# Nanobody swaps against a Mesorhizobium tetratricopeptide repeat protein

The nanobody covered a mostly helical surface of a tetratricopeptide repeat protein from Mesorhizobium, where charged side chains mingled with hydrophobic ones beside a short loop. All structures and outcomes here are a model's predictions, plausible but never checked by experiment.

Target sequence, possibly a single domain: MNHCPAPWSRLAIEYQALGRHAEAANAFRKVLELNPDLPGAQYGLGRSLAQLRELEEAAKVLSAVQDRSDPALRAKARIQLNKLKQDMNPSYIRMIPPERTSPTFAQASIASSLNPR

Starting nanobody: EVQLVESGGGLVEAGGSLRLSCVASGLTSSILAMAWFRQVPGQEREFVSHIGWIFGSTYYADSVKGRFTISRDNAKNAMYLQMNELKPDDTAVYYCAARTTAGLSRYSPSSYDFWGQGTQVTVSS

Co-folded model of the target and the binder:
Amino acid sequence: MNHCPAPWSRLAIEYQALGRHAEAANAFRKVLELNPDLPGAQYGLGRSLAQLRELEEAAKVLSAVQDRSDPALRAKARIQLNKLKQDMNPSYIRMIPPERTSPTFAQASIASSLNPR
Amino acid sequence: EVQLVESGGGLVEAGGSLRLSCVASGLTSSILAMAWFRQVPGQEREFVSHIGWIFGSTYYADSVKGRFTISRDNAKNAMYLQMNELKPDDTAVYYCAARTTAGLSRYSPSSYDFWGQGTQVTVSS
Repeated sequence: MNHCPAPWSRLAIEYQALGRHAEAANAFRKVLELNPDLPGAQYGLGRSLAQLRELEEAAKVLSAVQDRSDPALRAKARIQLNKLKQDMNPSYIRMIPPERTSPTFAQASIASSLNPR
Repeated sequence: EVQLVESGGGLVEAGGSLRLSCVASGLTSSILAMAWFRQVPGQEREFVSHIGWIFGSTYYADSVKGRFTISRDNAKNAMYLQMNELKPDDTAVYYCAARTTAGLSRYSPSSYDFWGQGTQVTVSS
């Protein structure tokens, strides 16, 4: 029970809805230690980190979403990465990976469970 | 910046044991996971074991499962690898690695930002 990611996912989504981005990020980190392959949690962490202006960390985790199977979530992660590009130090811009060419499949149900509140 | 220092390597007979240590210093409060990798000359680094820093969750390569035990001491910012029932195939340079970003693969060297210099483990006989 204590090492189950679902309660932390629900809490992270609630914190995001309240605009409590530091608490959301910490809750997503707990989820992702237990299962790093949850694209919704990766995206949620990336969003919270971007709001906190932790741009290098946000870019790394959002880039991991781009390698996932969910095309809609991949597109959302790409949009967030592009917004970060304008705010990042030019010496770090190369950290945004090239667009992948292979299509992937949706994991939208996981993303809805990670939505705060 | 995080700095990592390994110790505990050496020469041991097959069937023997060694305990590796890795001590982290610098901005250690940002560490979210640490791992051990090993490398034989001419080959890529191979995942050995991983420990998460929040819950202490552990993962092992199949080749070492049951023989190696990873552990941590958060007060000392240290990670340990107890290696039992050592085999000649375990001979390698062992590297300590750390990462500060969640949601990356446990098994890929590219997931880790900070690395130690390595410690040689040689299993004879």

Numbering ran sequentially along each chain, without an antibody scheme. The binder's CDR2 loop gathered around target E33, while its CDR3 stretched from target R29 and P36 to Q42, E57 and K60. Each candidate was compared with the template, the best design up to that point. All swaps were in the binder.

## S to N at position 30, F to I at position 55

This pair underperformed in silico and was dropped. Neither residue at CDR1 position 30 held a steady target contact. In CDR2, F55 had rested against target H3, W8, K30, E33 and L34. The smaller I55 kept the backbone hydrogen bond to E33 but lost H3 and W8. The pose also shifted, and binder T101 left target E57. Shorter reach at 55 was a plausible cause, though the swaps were not separated.

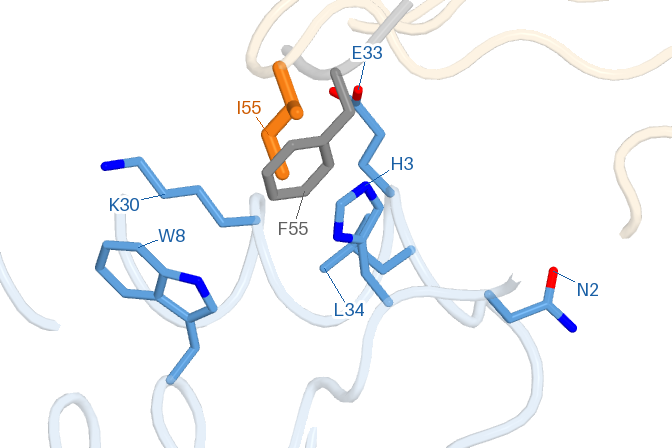
F to I at position 55 near target H3, W8 and L34, with the old side chain gray, the new one orange and target residues blue. Throughout, dashed lines are the polar contacts of just the one model drawn; the discussion ignores those that don't recur across predictions.

## G to P at position 103

The modelled interface deteriorated sharply, so the template stayed. G103 in CDR3 had made a backbone hydrogen bond to target Q42, whereas the candidate could not be placed reliably. Proline restricts the backbone and lacks an amide hydrogen, and either property could have upset that contact.

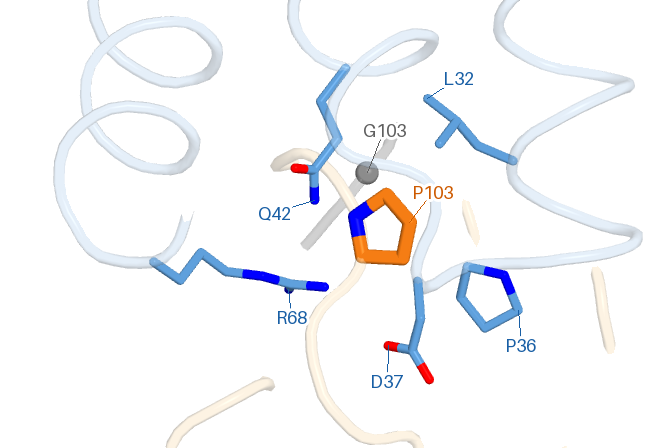
G to P at position 103, with target L32, P36 and Q42.

## F to Q at position 55, R to M at position 106

Together these were predicted to be very harmful. R106 in CDR3 had hydrogen-bonded to the backbone of target E33 and L34 and leaned on P36. Methionine's side chain cannot donate such bonds, and glutamine lacks the aromatic face of F55. Either loss might explain why no dependable pose emerged.

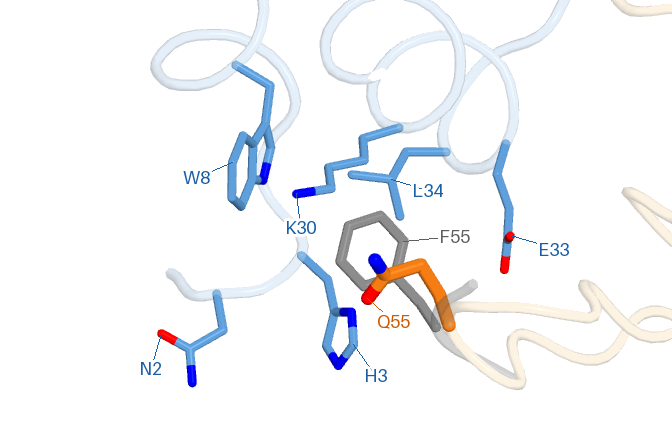
F to Q at position 55, overlaid on the template's pose near target W8, K30 and L34.

## Y to F at position 59, R to V at position 106

The candidate fell far below the template in silico, its placement uncertain. Y59 in CDR2 had only grazed target L34, and phenylalanine removed its hydroxyl. Valine had neither the length nor the donors with which R106 reached the target backbone. That looked the larger loss, but it was not tested alone.

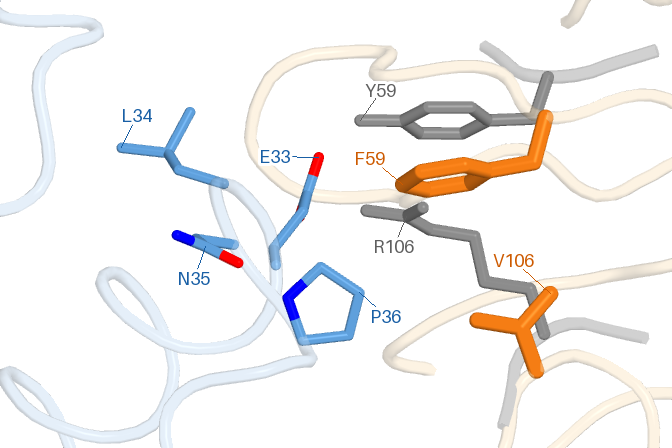
R to V at position 106 and Y to F at position 59, near target E33, L34 and P36.

## I to H at position 54, L to I at position 104

These swaps made the modelled interface much worse and left no trustworthy pose. I54 in CDR2 had lain against target R29 and K30, with a backbone hydrogen bond to E33. L104 in CDR3 had brushed target P36, K60 and A64. Histidine added polarity and isoleucine moved a branch, but this candidate could not show which mattered.

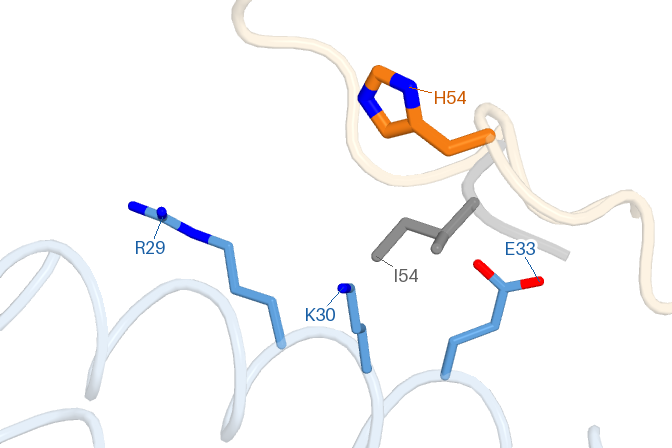
I to H at position 54, laid onto the template's pose beside target R29, K30 and E33.

## F to E at position 55, T to V at position 101

The prediction was strongly unfavorable, with no settled binding position. Glutamate replaced the ring of F55 with a negative charge near target E33, which may have repelled it. In CDR3, valine removed the hydroxyl of T101, a residue that had sat against target E57 and K60. Their separate effects remained unknown.

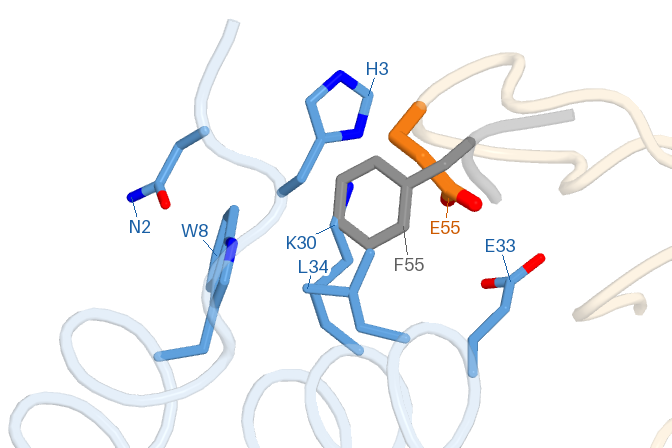
F to E at position 55, with target W8, K30, E33 and L34.

## L to F at position 104

On its own, this swap underperformed badly in silico. L104 had touched the target only lightly, yet the model could not dock the candidate convincingly. The contacts did not explain so large an effect, though the ring may have fitted poorly within CDR3.

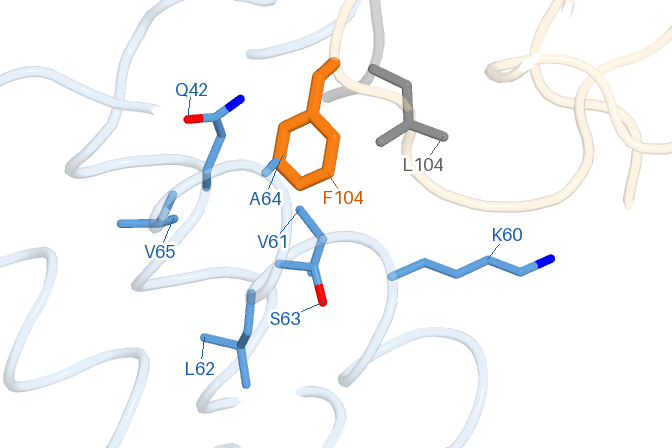
L to F at position 104, superposed on the template's pose near target Q42, K60 and A64.

## L to I at position 104

Even this conservative swap was predicted to be severely harmful, again without a reliable pose. It could therefore have accounted for the earlier result with H54, leaving histidine's effect open. Since isoleucine matches leucine in size, position 104 seemed sensitive to shape, perhaps because it supported the loop.

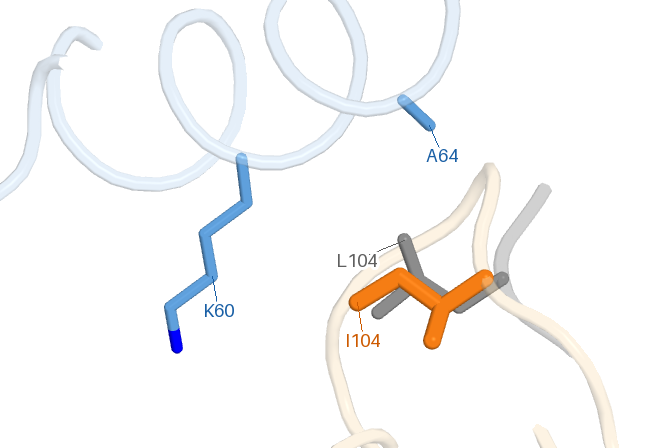
L to I at position 104, overlaid on the template's pose beside target K60 and A64.

## W to K at position 53, Y to S at position 107

The modelled interface improved, and this candidate became the template. K53 in CDR2 kept the backbone hydrogen bond that W53 had made to target E33. CDR3 position 107 had no steady target contact before or after. A positive charge near E33 might have helped, but no new salt bridge appeared, and neither swap could be credited alone.

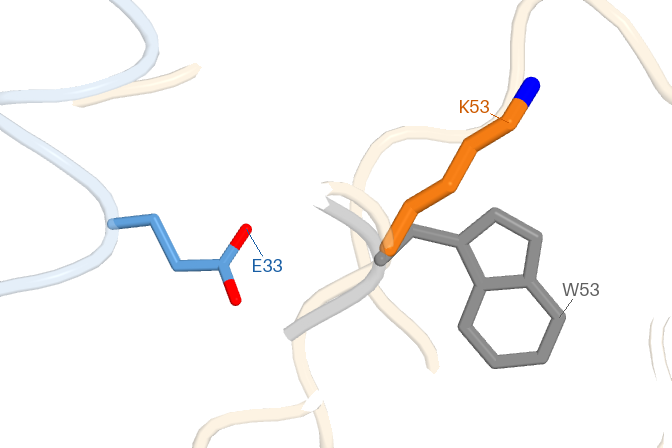
W to K at position 53, beside target E33.

## K to W at position 53, T to V at position 101

The candidate underperformed in silico, so K53 and T101 were retained. W53 still bonded to target E33 through its backbone, and V101 still lay against target E57 and K60. These unchanged contacts offered no explanation. Losing the lysine's charge or the threonine's hydroxyl could each have been costly on so charged a surface.

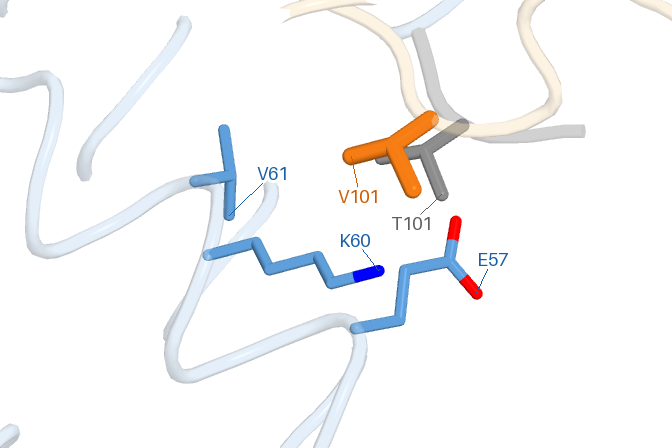
T to V at position 101, with target E57, K60 and V61.

## S to W at position 57

A steep deterioration of the modelled interface followed. S57 in CDR2 had nestled against target E33, hydrogen-bonding through both backbone and side chain. Tryptophan removed the hydroxyl and probably crowded the site, and the candidate found no credible pose.

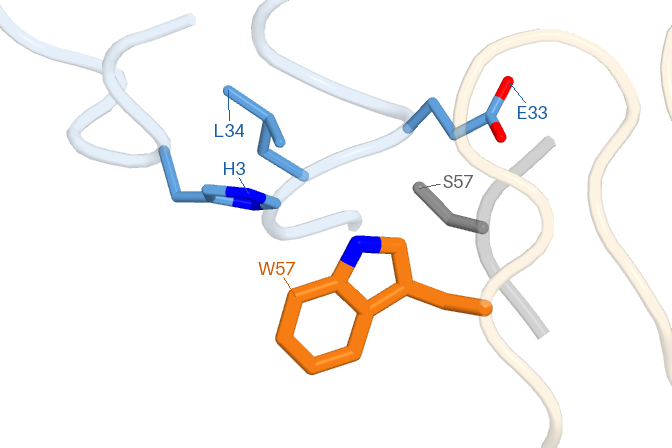
S to W at position 57, near target H3, E33 and L34.

## I to Y at position 54

This candidate outperformed the template in silico and replaced it, carrying K53 and S107 forward. Like isoleucine, Y54 rested on target R29 and K30 and kept the backbone hydrogen bond to E33. With the same partners, the gain may have come from fit, since an aromatic face suits long, positively charged side chains.

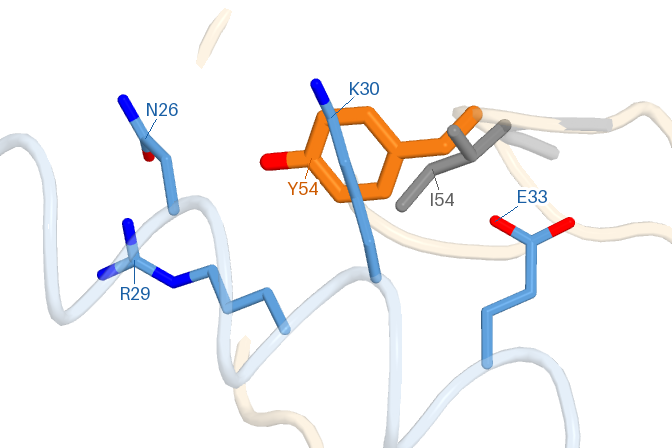
I to Y at position 54, with target N26, R29, K30 and E33.

## A to P at position 102, R to F at position 106

The pair was predicted to do great harm, and its pose was unresolved. A102 in CDR3 had tucked against target R29 and L32, where proline may have strained the loop. Phenylalanine could not replace the hydrogen bonds of R106. Every replacement of that arginine had fared very poorly, though always alongside another swap.

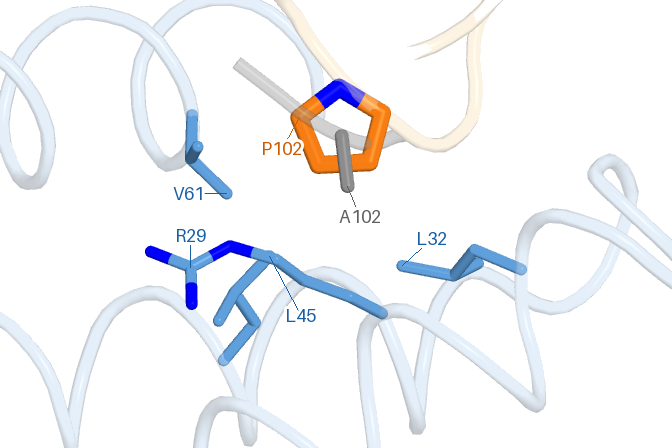
A to P at position 102, near target R29, L32 and L45.

## G to P at position 52, T to S at position 100

In silico, this candidate trailed the template by a wide margin and could not be positioned reliably. G52 in CDR2 had barely met target E33, and T100 in CDR3 had just skimmed target E57. Such faint contacts explained little. Proline may have distorted the adjoining backbone that held E33, although a role for serine was not excluded.

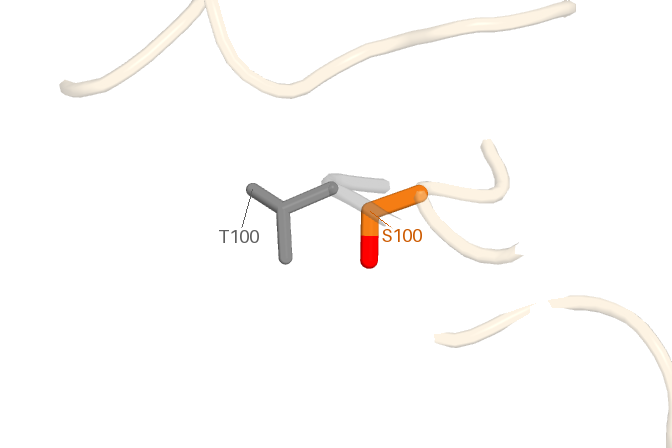
T to S at position 100, with no target residue close enough to be drawn.

## F to S at position 55

The modelled interface deteriorated heavily, leaving no convincing pose. In this template, F55 had covered target W8, K30, E33 and L34, a span too wide for serine. This single swap supported the inference that position 55 needed a large hydrophobic side chain, consistent with the I, Q and E candidates.

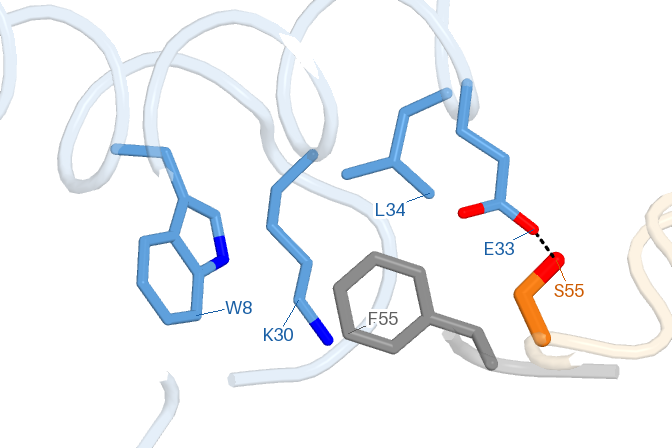
F to S at position 55, with target W8, K30, E33 and L34.

## The resulting design

The best design combined K53, Y54 and S107. It far outperformed the start in silico, although its predicted interface was only moderately confident. Its Y59 also hydrogen-bonded to the backbone of target L34.

Final nanobody: EVQLVESGGGLVEAGGSLRLSCVASGLTSSILAMAWFRQVPGQEREFVSHIGKYFGSTYYADSVKGRFTISRDNAKNAMYLQMNELKPDDTAVYYCAARTTAGLSRSSPSSYDFWGQGTQVTVSS

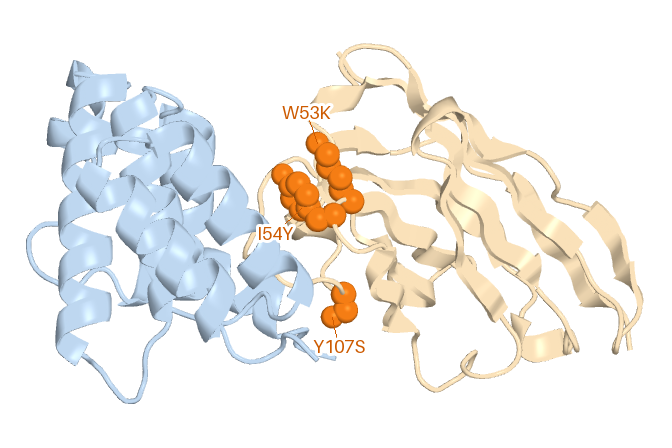
The whole final complex, with the target pale blue, the binder pale orange and side chains that differ from the start as orange spheres.

## What the target wanted from a binder

The predictions favored a CDR2 backbone that held target E33 through positions 53 to 57, with a small hydroxyl-bearing residue at 57. They favored aromatic rings at 54, against target R29 and K30, and at 55, against target W8 and L34. K53 and S107 were supported only as a pair.

In CDR3, the favored design kept G103 bonded to target Q42 and leucine at 104. With less direct evidence, it kept T101 beside target E57 and K60, small A102 against R29 and L32, and R106 reaching the target backbone. Binder D113 formed a salt bridge with target K60 and binder L32 met target R29, but neither was varied.

The predictions argued against small or polar residues at 55, bulk at 57, reshaping 104 and proline at 103. From paired swaps only, they also discouraged prolines at 52 and 102 and hydrophobic replacements for R106.